Student: Here is the target, a cysteine rich repeat-containing protein from Gammaproteobacteria: MQLAKTATKILCTSLLSFGLIACSGHDPVPESKCGEVVKHAQKVLGAMAPSAGELMSQCKAADDSARGCVMAATKKGALAQCL

And the starting antibody Fv, each chain numbered sequentially: VH: EVKLEESGGGLVQPGGSMKLSCVASGINLPPSLVSWVRQSPEKGLEWVAEILKLRNWWATHYAASVKGRFTISRDDSKSSVYLQMNNLRPEDTGIYYCTTETFEDETWDYWGQGTSLTVSS VL: DIVLTQSPASLAVSLGQRATISCRASESLDDNVNDDLNWFQQRPGQPPKLLIYAADKQASGVPARFSGSGSGTDFSLNIHPMEEDDTAMYFCQQDDDWTVTFGGGTKLEIK

Predicted starting complex, target first:
């Protein structure tokens, strides 16, 4: 499912439990999918991408929401704002 | 409201140097991606350079026509991006704009008013 | 490098009528990530202003009379109805993962 890419801050108010704010309009992505996240980040960042090792390290350190944000981003600036 | 303001242009002889500045205001955090674009009657709009802030470092990318002569840099404490231009050529003459994206799915949606550079003897 | 060829170079359109500006890319811009084709308006003495991004999406605050379409190598900007304030230069631009290029521009004016 393609996520909304407008400037609208979709802060999900229908919290699934106890106030988890993982719903900024992006599906969360688990650490086990960092291979896919890094490949996507390399595609979006192009010539500006850091090394694959650096991207993998950052991906593993990120939370599921940030990984989801990266996977939804199609522009360099938007991807950078996820981190 | 977001505003970008360029400065530092002027007249310079071929082989000379000039440093342009772009100051951003009206947002709570510095833009992640800032680009320089120039415009001349002969070549129209031409992308020059971009700088991207990722978590702990900067990435830069240059047009082939300026690589090795121009250096883009940023100072987030001053909300500023700079373009150091060395070994200038007449072909570098034009109006230089800084531009950025501040929305997730839009690109290059804010532009400064431009600063004029003339490279002539 | 991807070359963007705009046509026509100059266009005069009667008030209230439709203006159509074309942009052809030297390579397909189809990308599983995004259609990276944008349109800009530049009025005399002003910087460019984003009108359309991702081939067919209106930027914030852009009137509905501006619309974009196309994919692959062929893209169009439509302005309908034409208004006096639309007299300007119009540029297409692509931003792929390795290069950024602009079309040569189209001058649009009232007939």

Where is the site?

Tutor: On the target's helices and adjoining loops. Heavy CDR-H2 covers target M48, P50 and A80, while binder carboxylates pair with target K75 and K76. All structures and binding changes here come from a model's predictions, not from measurements.

Student: In CDR-H2, heavy L54 contacts target P50 and A80, and heavy A59 contacts target M48. Is L54I with A59L neutral for binding?

Tutor: No, it's predicted to be beneficial, and becomes the reference. Heavy I54 meets target L45, A80 and L83, and heavy L59 spans target M48 and P50. Fuller hydrophobic coverage probably helps, though the substitutions aren't separated.

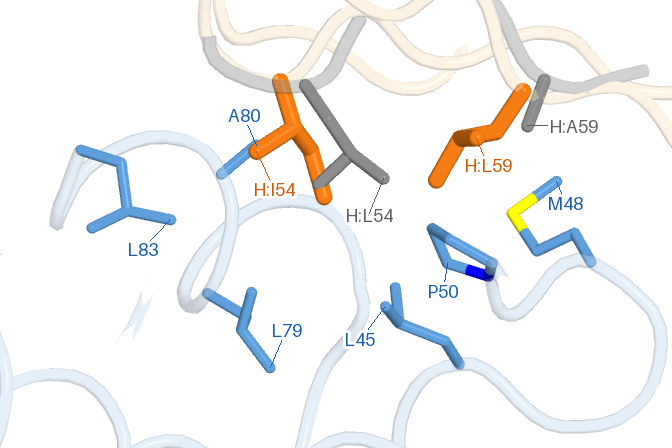
Heavy L54I and A59L near target L45, M48, P50 and A80, with old side chains gray, new ones orange and target residues blue. These views use one predicted model apiece and draw its polar contacts as dashes; the discussion ignores those that don't recur across predictions.

Student: Can I order heavy L59Y with light D31A, N32P and N34D without losing binding? In CDR-L1, D31 has no stable partner, N32 grazes target K43, and N34 hydrogen-bonds to target V44's backbone.

Tutor: No, predicted binding drops sharply. Heavy Y59 hydrogen-bonds to target E54 but leaves M48, and light D34 loses the backbone bond. Those losses may outweigh the gain.

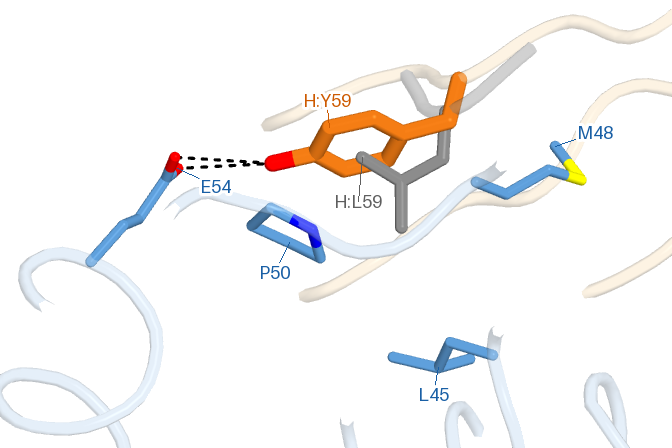
Heavy L59Y near target M48, P50 and E54.

Student: Any benefit from heavy R55F and T107V with light V33E and D36N? Respectively, the old residues hydrogen-bond to target Q58, contact K75, contact K43 and T74, and salt-bridge K75.

Tutor: None, it's a major predicted liability. The model cannot place this variant reliably, so contacts can't identify the cause.

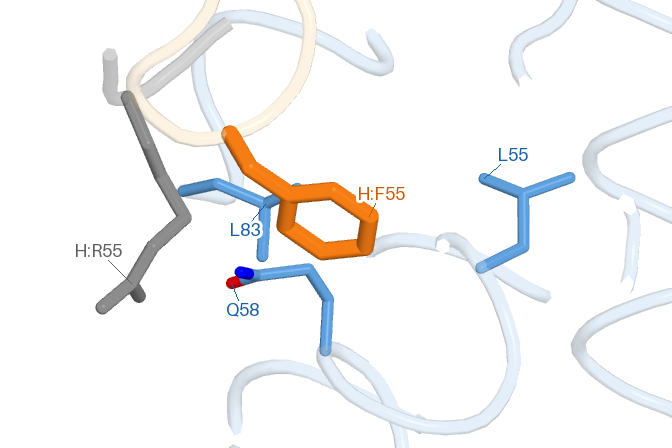
Heavy R55F laid onto the earlier pose, near target L55, Q58 and L83.

Student: Heavy L33, in CDR-H1, rests against target K76. Is heavy L33V with light D31R neutral?

Tutor: No, it's predicted to be detrimental. Valine still reaches target K76 and arginine finds no partner, but CDR-H3 loses contacts with target K75, G77 and A78. The effect may be indirect.

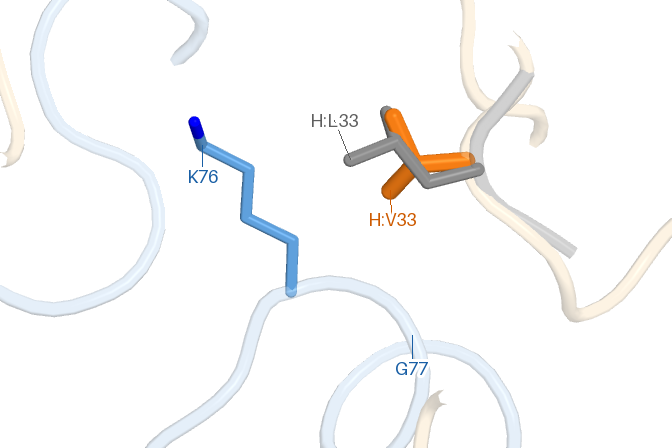
Heavy L33V near target K76 and G77, with the old binder laid onto the new pose.

Student: Can I safely order heavy R55P and D105S? R55 touches target Q58 and L83; D105, in CDR-H3, skims target K75.

Tutor: No, binding is expected to drop. Proline keeps target L83 but cannot donate the hydrogen bond to Q58, and serine makes no lasting contact. Either could contribute.

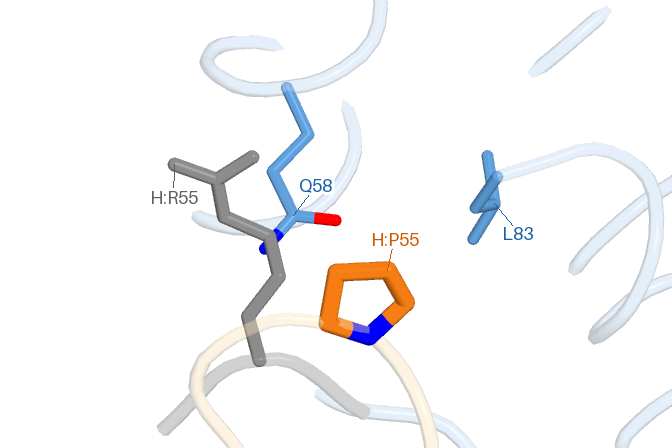
Heavy R55P near target Q58 and L83.

Student: Heavy P31 lies against target Q81, and heavy L52 against target M48, K76 and A80. Any benefit from P31Y with L52E?

Tutor: None, the predicted loss is large, with no dependable pose. Burying a carboxylate in a largely nonpolar spot is a plausible cause.

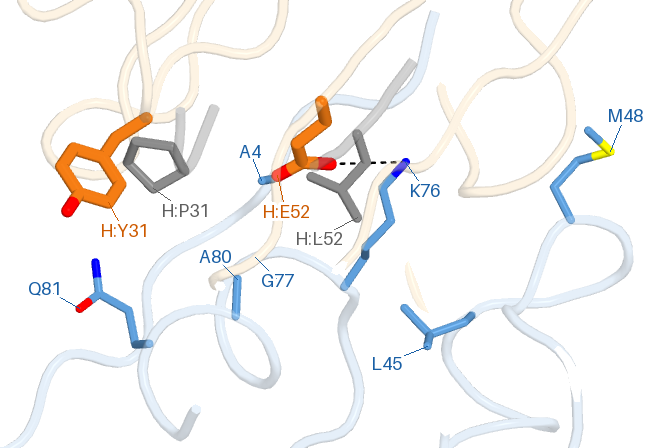
Heavy L52E and P31Y near target M48, K76, A80 and Q81.

Student: Is heavy P31N with L59W neutral, replacing the residues on target Q81 and on M48 and P50?

Tutor: No, it's strongly detrimental in the model. Heavy N31 and W59 form hydrogen bonds with target Q81 and A47, but the pose moves and heavy I54 leaves target L45. Tryptophan may be too bulky.

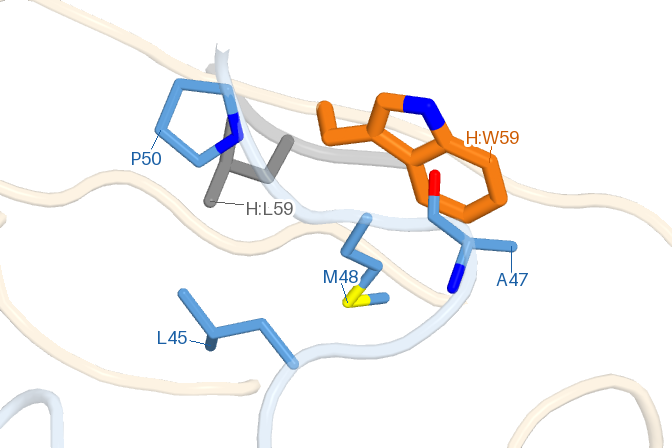
Heavy L59W near target L45, A47, M48 and P50.

Student: Can I order heavy L52F and D105I with light D31E? Of the old residues, only L52 makes substantial contact, around target M48.

Tutor: No, predicted binding falls steeply, and the placement is uncertain. Phenylalanine stays hydrophobic, so shape may matter at heavy 52 too.

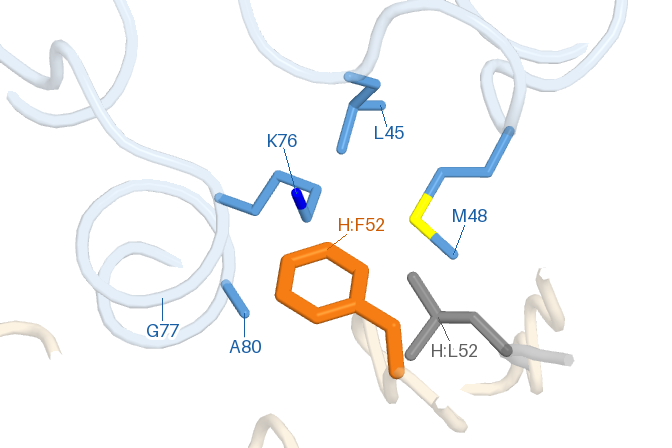
Heavy L52F near target M48, K76 and A80.

Student: Any benefit from heavy P31G, R55F and W57L with light W98L? Heavy P31 touches target Q81; R55, target Q58 and L83; W57, target P50, E54, L55 and Q58. Light W98, in CDR-L3, covers target G46 and A47.

Tutor: Yes, a predicted benefit, making this the reference. Heavy F55 nestles among target L55, Q58, C59, A62 and V70, and heavy L57 keeps most of tryptophan's partners. Heavy G31 and light L98 touch only lightly. The ring's mostly nonpolar seat probably helps, but R55F also appeared in a losing variant, so context matters.

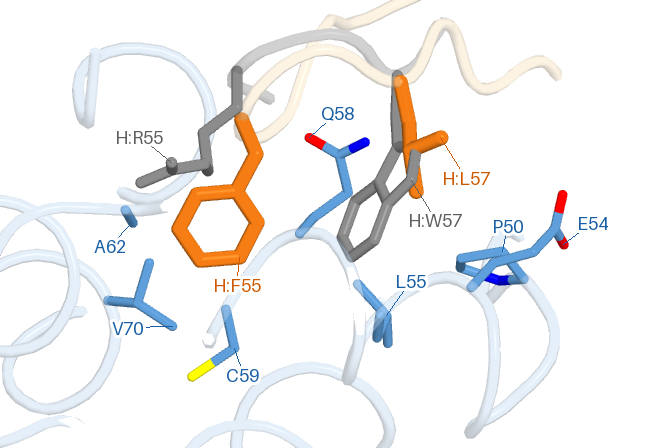
Heavy R55F and W57L near target P50, L55, Q58, C59, A62 and V70, with the old binder laid onto the new pose.

Student: Is heavy G31W, L59F and E101Q with light N34T neutral? G31 brushes the target around A80, L59 contacts target L45 and P50, and E101 and N34 hydrogen-bond to the target backbone at G77 and V44.

Tutor: No, it's predicted to be very detrimental. Both hydrogen bonds go, and heavy W31 only grazes target A80. Heavy F59 adds target M48, but heavy L52 leaves target L45, perhaps through crowding.

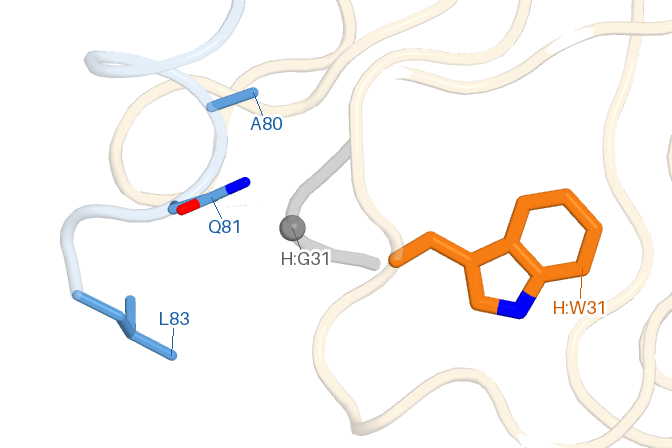
Heavy G31W near target A80, Q81 and L83.

Student: Heavy E50 salt-bridges target K76 and touches M48; heavy F103 leans on target Q81. Can I order E50F with F103T?

Tutor: No, modelled binding drops. Phenylalanine touches both partners but cannot balance the lysine's charge, a likely cost. Threonine hardly reaches target Q81.

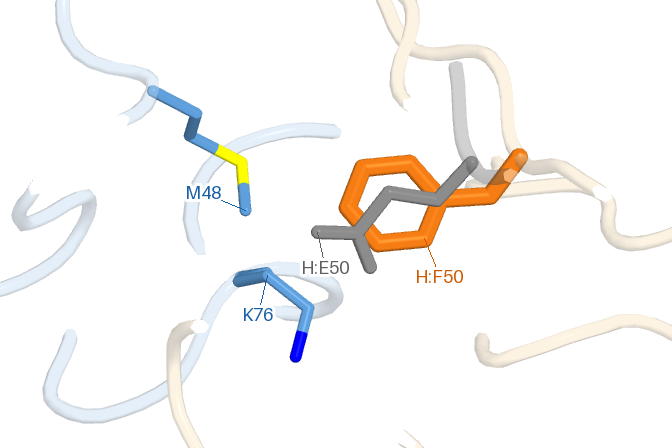
Heavy E50F near target M48 and K76.

Student: Any benefit from heavy L33Q and E106Q? L33 now contacts target K76 and G77, and E106 contacts target K75.

Tutor: None, it's a predicted liability. Heavy Q33 keeps only target K76, and heavy Q106 lets go of target K75, perhaps because its charge is gone.

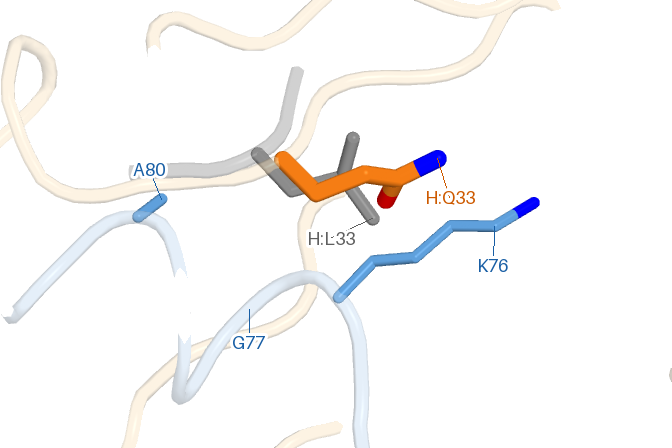
Heavy L33Q near target K76, G77 and A80.

Student: Heavy N28 skims target L83, and heavy F55 sits between target L55 and V70. Is N28Y with F55I neutral?

Tutor: No, the predicted harm is large. The pose moves, tyrosine finds no partner, and isoleucine touches only target Q58 and L83. It apparently cannot fill the ring's seat.

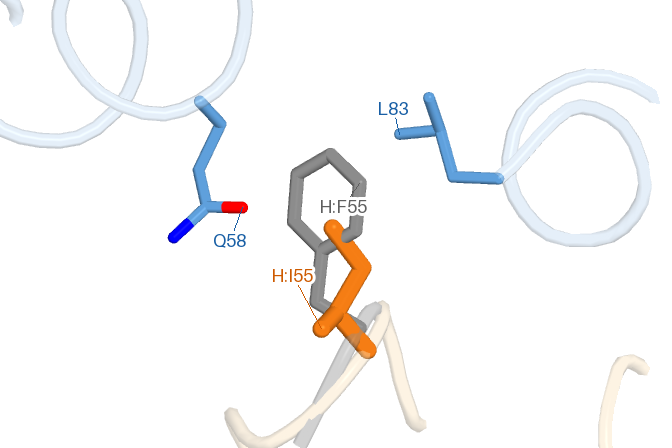
Heavy F55I near target Q58 and L83, with the old binder laid onto the new pose.

Student: Can I order heavy G31D, S32D, L33W and L52K? G31 and S32 graze target A80, L33 touches target K76 and G77, and L52 touches target L45, M48 and K76.

Tutor: No, expect a severe drop; no trustworthy pose emerges. Lysine would suit those nonpolar and positive neighbors poorly, though any of these substitutions could contribute.

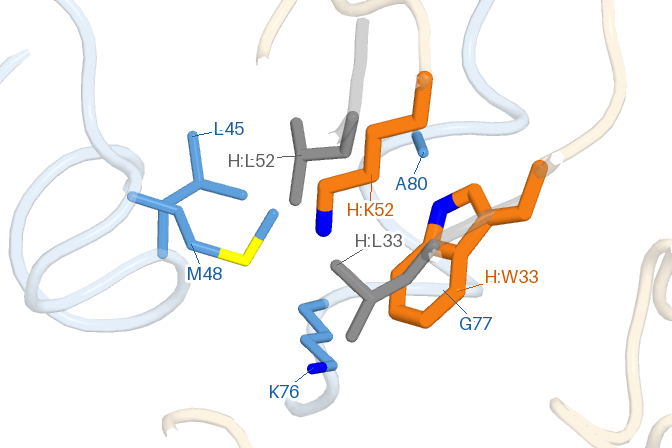
Heavy L52K and L33W near target L45, M48, K76 and G77.

Student: Any benefit from heavy I54V, F55Y and N56A with light L98Y? I54 contacts target L45, L55 and L79, F55 sits by target V70, N56 makes a backbone hydrogen bond with target Q58, and L98 brushes target A47.

Tutor: None, it's a serious predicted liability. The pose changes, heavy V54 loses target L45 and L55, heavy Y55 leaves the seat, and heavy A56 and light Y98 disengage. Shortening isoleucine and adding a hydroxyl may both spoil the fit.

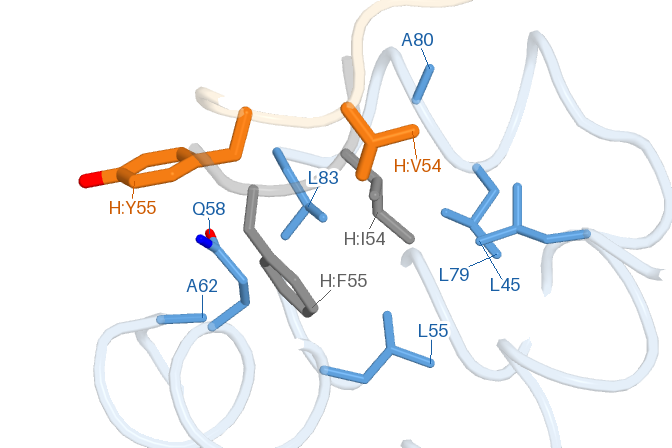
Heavy F55Y and I54V near target L45, L55, Q58, L79 and L83.

Student: Is heavy L33I with light D36I neutral? They replace the contact with target K76 and G77 and the salt bridge to target K75.

Tutor: No, it's computed to be detrimental. Heavy I33 keeps its partners, but the salt bridge disappears and the pose shifts. The missing charge is the likelier cause.

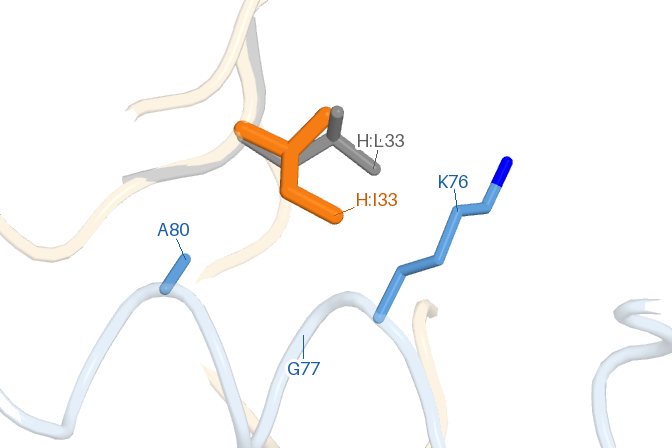
Heavy L33I near target K76 and G77, with the old binder laid onto the new pose.

Student: Can I order heavy S32L, N56Q and E101V? S32 grazes target A80, while N56 and E101 hydrogen-bond with target Q58 and G77.

Tutor: Yes, predicted binding improves, and this becomes the reference. Heavy L32 still only grazes, Q56 keeps the backbone bond, and V101 loses its bond. These contacts don't explain the gain.

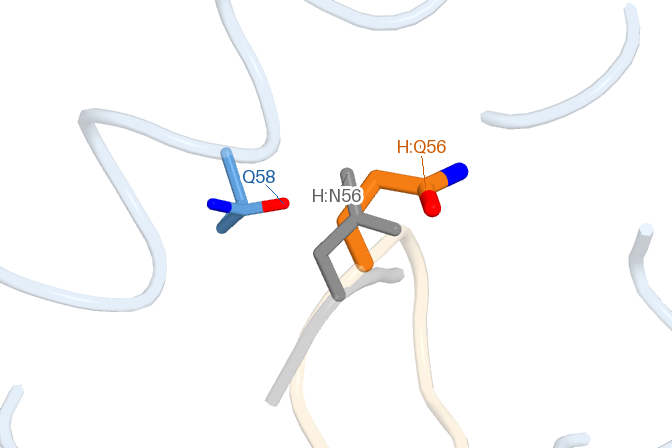
Heavy N56Q beside target Q58.

Student: Which design is best overall?

Tutor: That one, predicted to bind far better than the start, with a confident interface: VH: EVKLEESGGGLVQPGGSMKLSCVASGINLPGLLVSWVRQSPEKGLEWVAEILKIFQLWLTHYAASVKGRFTISRDDSKSSVYLQMNNLRPEDTGIYYCTTVTFEDETWDYWGQGTSLTVSS VL: DIVLTQSPASLAVSLGQRATISCRASESLDDNVNDDLNWFQQRPGQPPKLLIYAADKQASGVPARFSGSGSGTDFSLNIHPMEEDDTAMYFCQQDDDLTVTFGGGTKLEIK

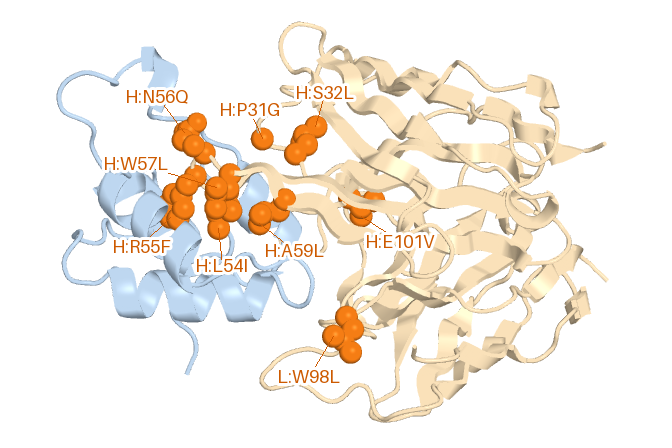
The final complex, with the target pale blue, the binder pale orange and the changed side chains as orange spheres.

Student: So what does this target want?

Tutor: The predictions favor a closely fitted, hydrophobic CDR-H2: heavy L52, I54, L57 and L59 over target L45, M48, P50, L55 and L79, with heavy F55 against target C59, A62 and V70. They also favor heavy L33 beside target K76, and carboxylates on the lysines: heavy E50 for target K76 and light D36 for target K75.

They disfavor charge or a ring at heavy 52, aromatics at heavy 59, isoleucine or tyrosine in place of heavy F55, and losing either salt bridge. Since every variant combines substitutions, each preference remains an inference.